Scientist: This site mixes greasy and polar side chains across strands and loops, so a binder must cover the former while satisfying the latter. The target is a GRAM domain-containing protein from Stentor coeruleus.

Its sequence: MAFNPSLDRNFYPQLFPSEIIIIIYPNVYGSLHLENNIPIRNLGTLFLTNARLVFINQDLNKISSNFALHLNLISSEKLIQVSHTLSYFEGHTVPYGNYMPAPGMFKFEMLQDPRPLNISISNLLFQIRRTEHQARFVNKSVNTTLPPVSDNAFVDPNDPDIMYVVDQNKN

The starting minibinder, 63 residues long: MSRAFRKFLETMSDEEAERFLEELEERLLSLAQRAASEGDARSFEILLKMIEFVADFLKERRQ

This is the structural model for those sequences.
């Protein structure tokens, strides 16, 4: 389930194996609207990891409206610079079993400089999408850099809020 | 109403209007940052919409 991702003791996202936090943007207005569901719109913190975007409410009593978007499950993403102070990062969600049960839309409204986010997420999505293409040509033994979330991302069978990202380190 | 605000901006020179809009946006940004630090999500949302509103007028003038 994309909602209510697992948190650590400091109310940061509980990281998957080999997952690292790349960017933290506090004071973001985040929204997620899956078809036939009530829209979520809250003030909180946006985390970018090498596997997902995680939005965590500033109000720690509203954890059920926290959400995580695995990078292989987003599409049509774009950054819109509304002014020199306000930027939107928005896109669509791709359905995926019980984790992402319907298509939807996400939007993050930020007052921070959006360029670090734009650069990092563009590079990650390029790597994820290129790795899928390369795997088709070379059988999948090649990827060693960033985790290939699309081919090796799966939900924990005991906790649907946990997604494993498997690196090519097979020893 | 955006019509009334547009007519107000037309009462000043292009340079005055642009400076007014830029100053307004800076003040809205400061208020939004304060609302966020206080956990005031409703005020934050409203202030972001006001920033977007101001940004639309700045975009038109830089056409």
């Amino acid at each position: 389930m994309a909602f209510n991702p697992s948190l650590d003791r400091n109310f940061y996202p509980q990281l998957f194996p080999s997952e690292i936090i790349i960017i933290i943007y506090p004071n973001v207005y985040g929204s997620l609207h899956l078809e036939n569901n009530i829209p979520i719109r809250n003030l909180g913190t946006l985390f970018l990891t090498n596997a997902r975007l995680v939005f965590i409410n500033q109000d720690l009593n509203k954890i059920s409206s926290n959400f995580a978007l695995h990078l292989n499950l987003i599409s049509s993403e774009k950054l819109i610079q509304v002014s020199h102070t306000l930027s939107y990062f928005e896109g669509h969600t791709v359905p995926y079993g019980n984790y992402m049960p319907a298509p939807g839309m996400f939007k993050f409204e930020m007052l921070q400089d959006p360029r670090p986010l734009n650069i990092s997420i563009s590079n990650l999505l390029f790597q994820i999408r290129r790795t899928e293409h390369q795997a088709r040509f070379v059988n999948k033994s090649v990827n060693t850099t960033l985790p290939p979330v699309s081919d090796n991302a799966f939900v924990d069978p005991n906790d649907p809020d946990i997604m494993y990202v498997v690196d090519q380190n097979k020893n | 109403m955006s019509r009334a605000f547009r007519k107000f901006l037309e009462t000043m020179s292009d340079e005055e209007a642009e400076r007014f809009l830029e100053e307004l946006e800076e003040r809205l940004l400061s208020l939004a940052q304060r609302a966020a630090s206080e956990g005031d999500a409703r005020s934050f949302e409203i202030l972001l919409k006001m920033i977007e509103f101001v940004a639309d007028f700045l975009k038109e003038r830089r056409q």

Colleague: All structures and binding outcomes here are computed, not measured. The binder meets the site with helices 2 and 3, and each variant is compared with the current lead, initially the starting design.

Scientist: Binder L48, in helix 3, rests against target E109 and L111. Does L48->P cost us any binding?

Colleague: Yes, predicted binding falls sharply, and no reliable pose emerges. Proline probably disrupts the helix as well as removing leucine's packing.

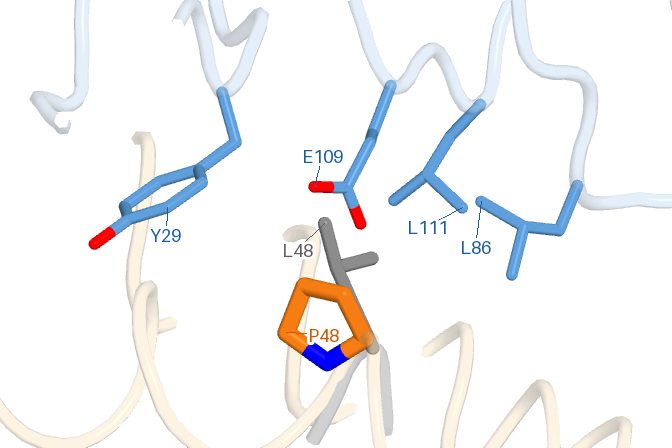
L48->P overlaid on the earlier pose, with the old side chain gray, the new one orange, and target Y29, L86, E109 and L111 blue. Here and below, any dashes link polar atoms that lie close in one sampled model; only those that persist from model to model count as bonds in the text.

Scientist: Binder E52, in helix 3, touches target V82 and Y88 and hydrogen-bonds to the latter. Does E52->L reduce the hold?

Colleague: Yes, the predicted hold is greatly reduced, leaving the placement uncertain. Leucine cannot accept the tyrosine's hydrogen bond, which may be why.

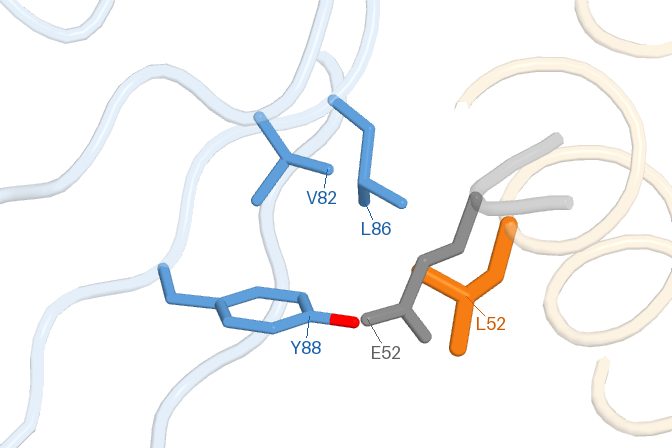
E52->L with target V82, L86 and Y88.

Scientist: Binder F44, in helix 3, nestles among target N27, Y29, L43 and L111. Describe how F44->M binds compared with the current lead.

Colleague: It is predicted to bind much more weakly, without a settled pose. A flexible chain probably cannot replace the broad, rigid ring.

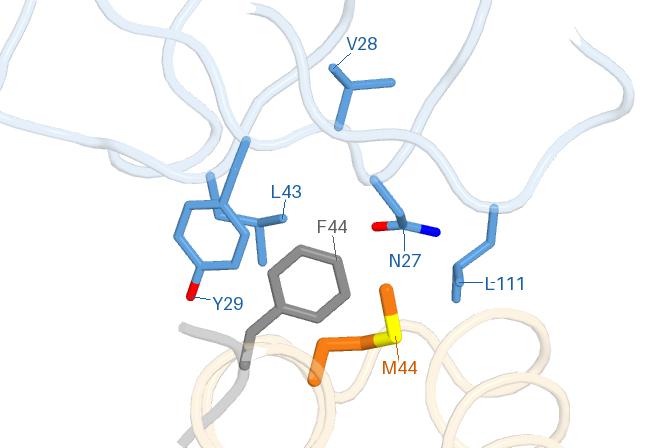
F44->M with target N27, V28, Y29, L43 and L111.

Scientist: How would binding shift with L48->D, replacing the leucine against target E109 and L111?

Colleague: It is expected to weaken severely, and the new contacts are unclear. Aspartate would put a negative charge between a glutamate and a leucine, probably suiting neither.

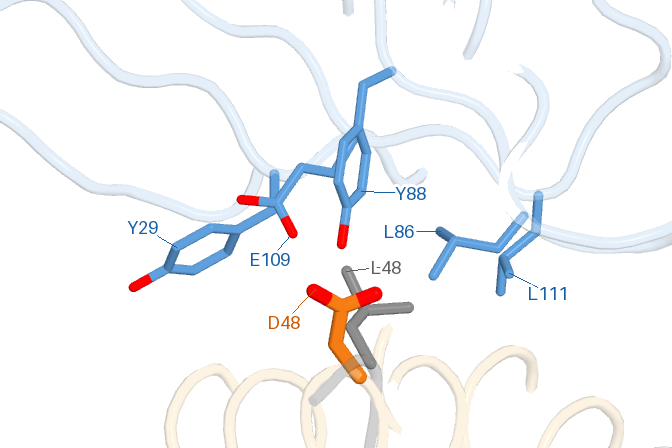
L48->D overlaid on the earlier pose, with target Y29, L86, Y88, E109 and L111.

Scientist: Does F44->Y, adding a hydroxyl to the ring among target N27, Y29, L43 and L111, cost anything?

Colleague: Yes, the predicted loss is large, with no dependable arrangement. The hydroxyl may lack room or a hydrogen-bond partner.

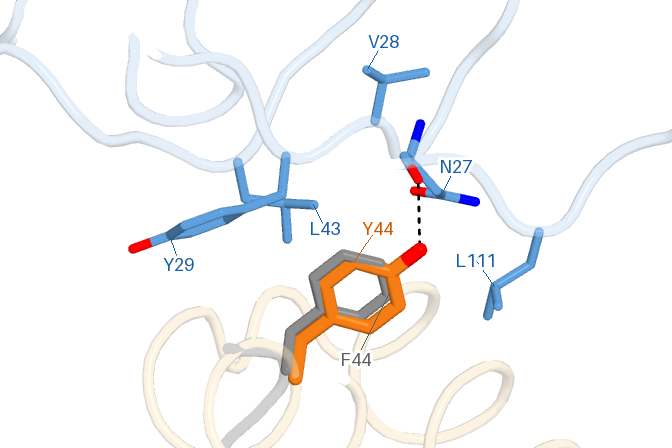
F44->Y with target N27, V28, Y29, L43 and L111.

Scientist: Binder A36, in helix 2, touches target N27 and L43, and its backbone hydrogen-bonds to target Q58. Does A36->G loosen the hold?

Colleague: No, the modelled hold is about the same, and alanine stays. Glycine loses the packing but retains the backbone bond, suggesting that the methyl contributes little.

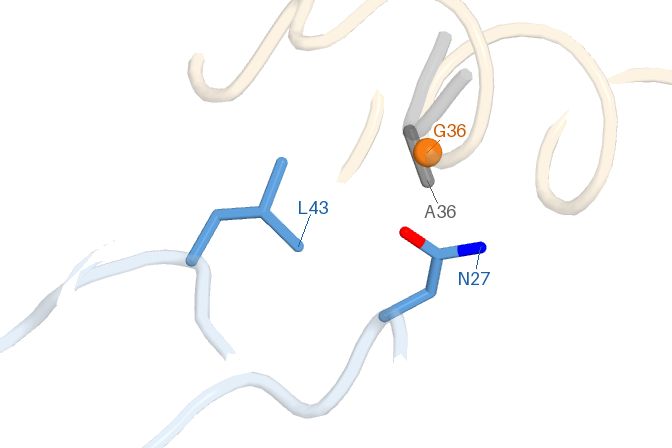
A36->G with target N27 and L43.

Scientist: Binder Q33, in helix 2, only grazes target L111. Describe how Q33->G compares.

Colleague: Computed binding is far weaker, with no clear pose. That faint contact doesn't explain it, though glycine may destabilize the helix here.

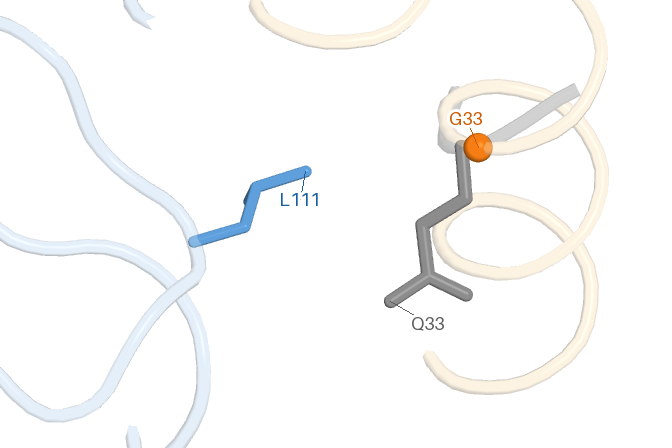
Q33->G with target L111.

Scientist: How would binding shift with A36->N, where alanine meets target N27, L43 and Q58?

Colleague: It is predicted to weaken greatly, leaving no trustworthy contacts. Since glycine is tolerated, the space probably admits only small residues.

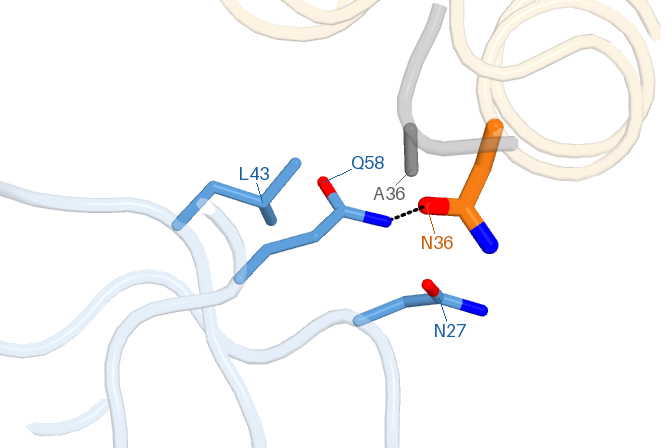
A36->N with target N27, L43 and Q58.

Scientist: Binder L29, in helix 2, leans on target T85 and L111. Does L29->A cost us binding?

Colleague: No, it gains predicted binding and becomes the current lead. Alanine touches only T85, and binder F44 also loses target L111. However, binder E25 gains packing against target H84 and T85, plus a hydrogen bond to the T85 backbone. Less bulk may let the helix settle against that loop.

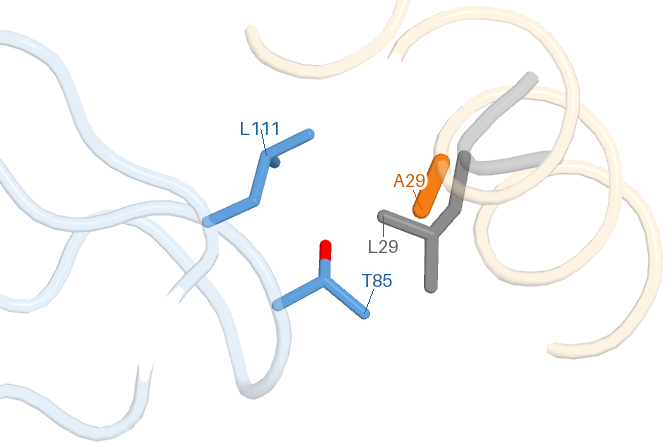
L29->A with target T85 and L111.

Scientist: Binder F44 now contacts target N27, Y29 and L43. Does F44->V reduce the hold?

Colleague: Yes, the predicted hold is reduced. Valine reaches only L43, although binder L48 picks up target Y29. Valine seems too short to span the patch.

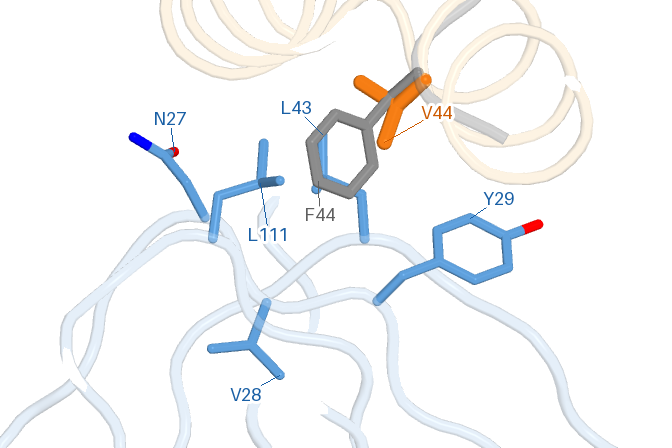
F44->V with target N27, V28, Y29, L43 and L111.

Scientist: Binder E25, in helix 2, hydrogen-bonds to target S83 and T85 and lies against H84 and T85. Describe how E25->R compares.

Colleague: It is modelled to bind far more weakly, with no convincing placement. Long, positive arginine probably cannot replace a carboxylate that accepts the loop's hydrogen bonds.

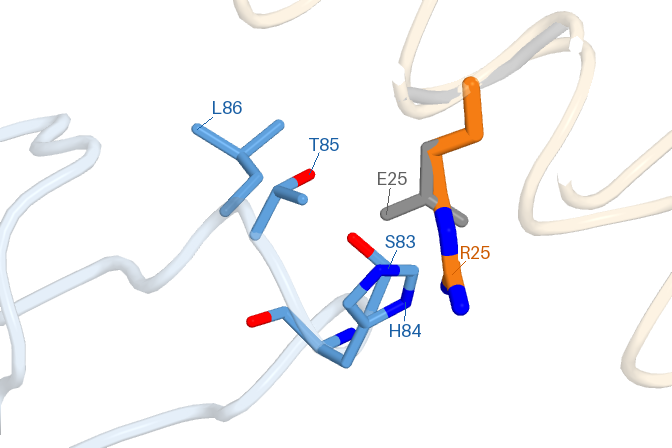
E25->R overlaid on the earlier pose, with target S83, H84, T85 and L86.

Scientist: Binder S37, in helix 2, just brushes target N27. How would binding shift with S37->G?

Colleague: It is expected to hardly shift, so serine stays. Glycine makes no lasting contact, but there was apparently little to lose.

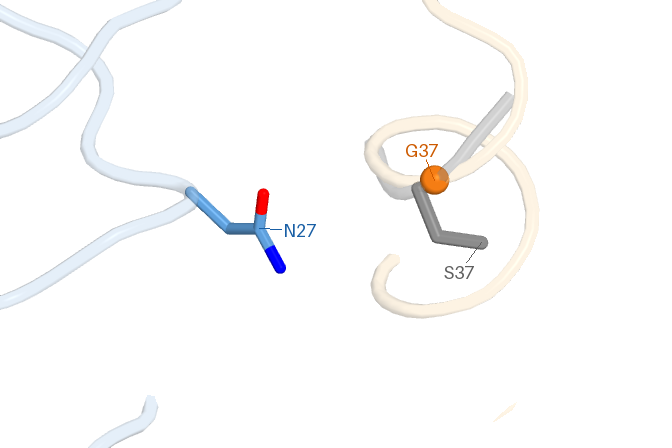
S37->G with target N27.

Scientist: In the current lead, binder Q33 rests on target L111. Does Q33->N cost anything?

Colleague: No real cost; predicted binding holds, and glutamine stays. Asparagine only skims target N27 and L111, so close packing here seems dispensable. That fits a backbone explanation for the earlier glycine swap at this position.

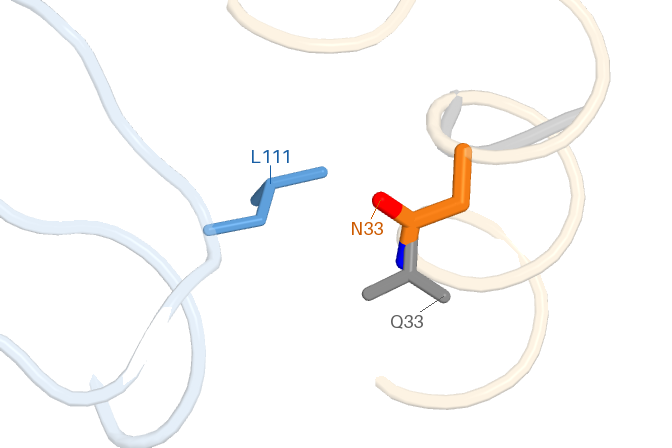
Q33->N with target L111.

Scientist: Binder A32, in helix 2, scarcely reaches target L111. Does A32->Q weaken the hold?

Colleague: Yes, the computed hold drops steeply, and the pose is unresolved. Glutamine may be too large for the gap between helix and target.

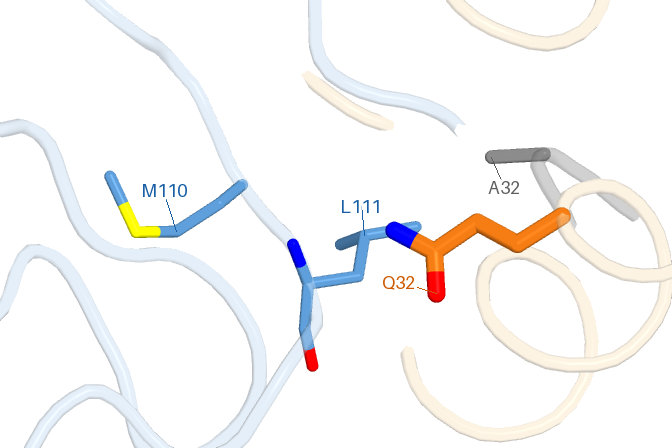
A32->Q overlaid on the earlier pose, with target M110 and L111.

Scientist: Binder A41, in helix 3, sits against target L43. Describe how A41->Y compares.

Colleague: It is predicted to bind much more weakly. Tyrosine touches target L43, Q58 and D59 and hydrogen-bonds to the D59 backbone. Binder L48 gains target Y29, while binder F44 loses target N27. The added contacts don't explain the drop, though the bulk may disturb how F44 sits.

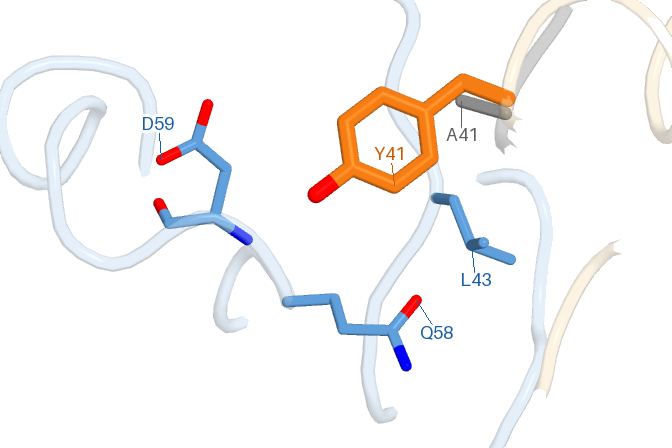
A41->Y with target L43, Q58 and D59.

Scientist: How would binding shift with E25->H, replacing the glutamate that engages target S83, H84 and T85?

Colleague: It is expected to weaken. Histidine touches S83 and T85 but hydrogen-bonds only to S83. Binder E26 and A29 lose their packing on target H84 and T85 respectively, though binder F44 regains target L111. A poorer grip on the loop is the likely cause.

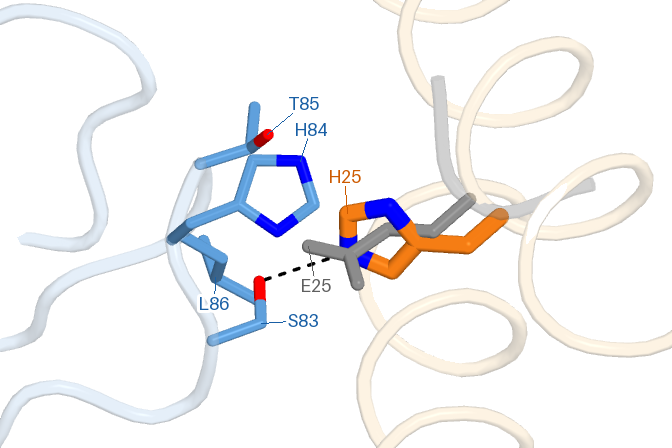
E25->H with target S83, H84, T85 and L86.

Scientist: Binder E26, in helix 2, touches and hydrogen-bonds to target H84. Does E26->I cost us binding?

Colleague: No, predicted binding roughly holds, and glutamate stays. Isoleucine has no persistent contact. Binder E25 trades packing on target H84 for a bond to its backbone, perhaps compensating, and binder L48 loses target E109.

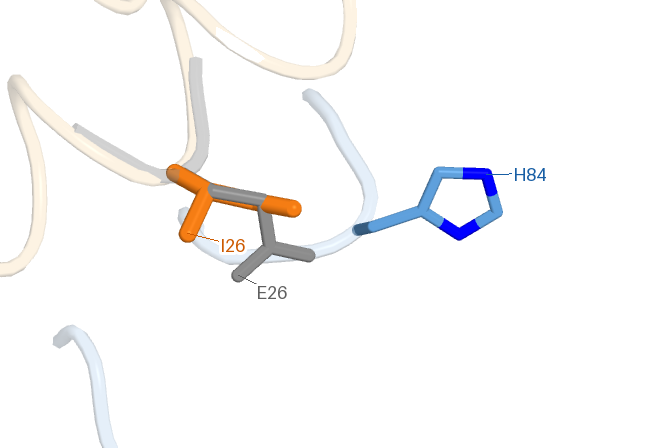
E26->I with target H84.

Scientist: Does E25->D, shortening the acid that meets target S83, H84 and T85, reduce the hold?

Colleague: No, the predicted hold becomes firmer, making this the current lead. Aspartate hydrogen-bonds to all three and still lies against H84 and T85, though the bond to the T85 backbone goes. The shorter acid probably fits the loop better. The gain comes despite binder E52 now sitting near the like-charged target E109.

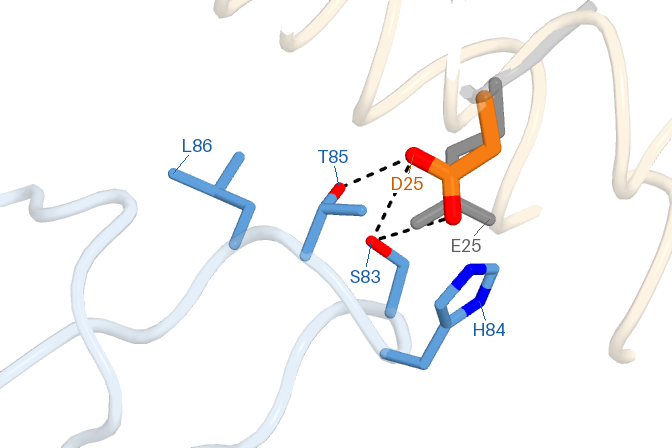
E25->D with target S83, H84, T85 and L86.

Scientist: How would binding shift with F44->N, replacing the ring against target N27, Y29 and L43?

Colleague: It is predicted to weaken drastically, with no well-defined pose. Small, polar asparagine probably cannot cover the tyrosine and leucine.

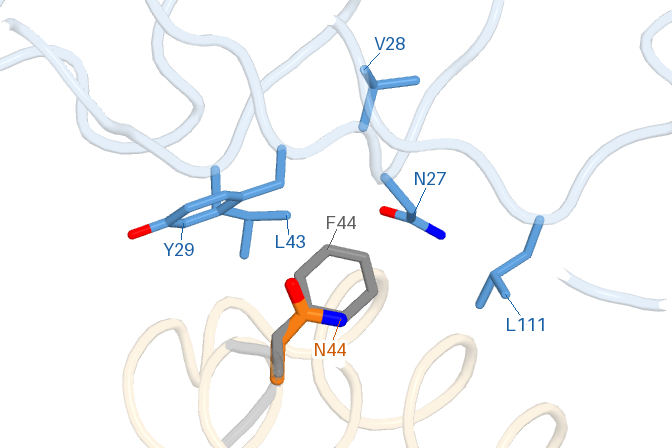
F44->N overlaid on the earlier pose, with target N27, V28, Y29, L43 and L111.

Scientist: Which design comes out best overall?

Colleague: The one carrying L29->A and E25->D, which is predicted to bind far better than the start, with a confidently modelled interface.

Its sequence: MSRAFRKFLETMSDEEAERFLEELDERLASLAQRAASEGDARSFEILLKMIEFVADFLKERRQ

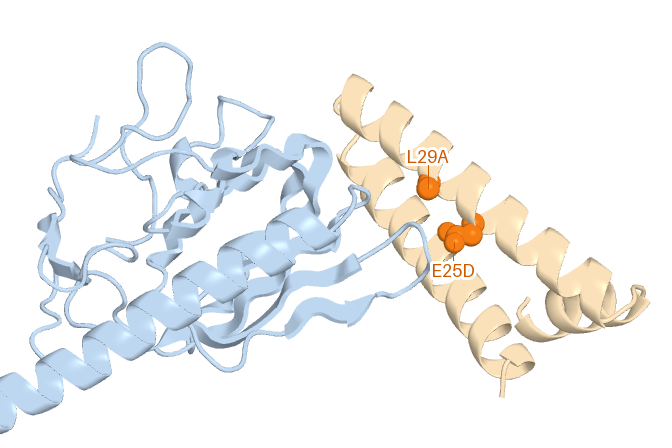
The final complex, with the target pale blue, the binder pale orange and the changed side chains as orange spheres.

Scientist: What does this target want from a binder?

Colleague: On binder helix 2, the predictions favor an acid at 25, preferably aspartate, to hydrogen-bond with the target's S83, H84 and T85 loop, and alanine over leucine at 29. On helix 3, they favor phenylalanine at 44 against target N27, Y29 and L43, leucine at 48 against target Y29, E109 and L111, and glutamate at 52 to bond with target Y88.

They also favor keeping binder positions 32, 36 and 41 small, while 26 and 37 tolerate the swaps tried. They argue against arginine or histidine at 25, glycine at 33, proline or aspartate at 48, leucine at 52, and even a close substitute such as tyrosine at 44.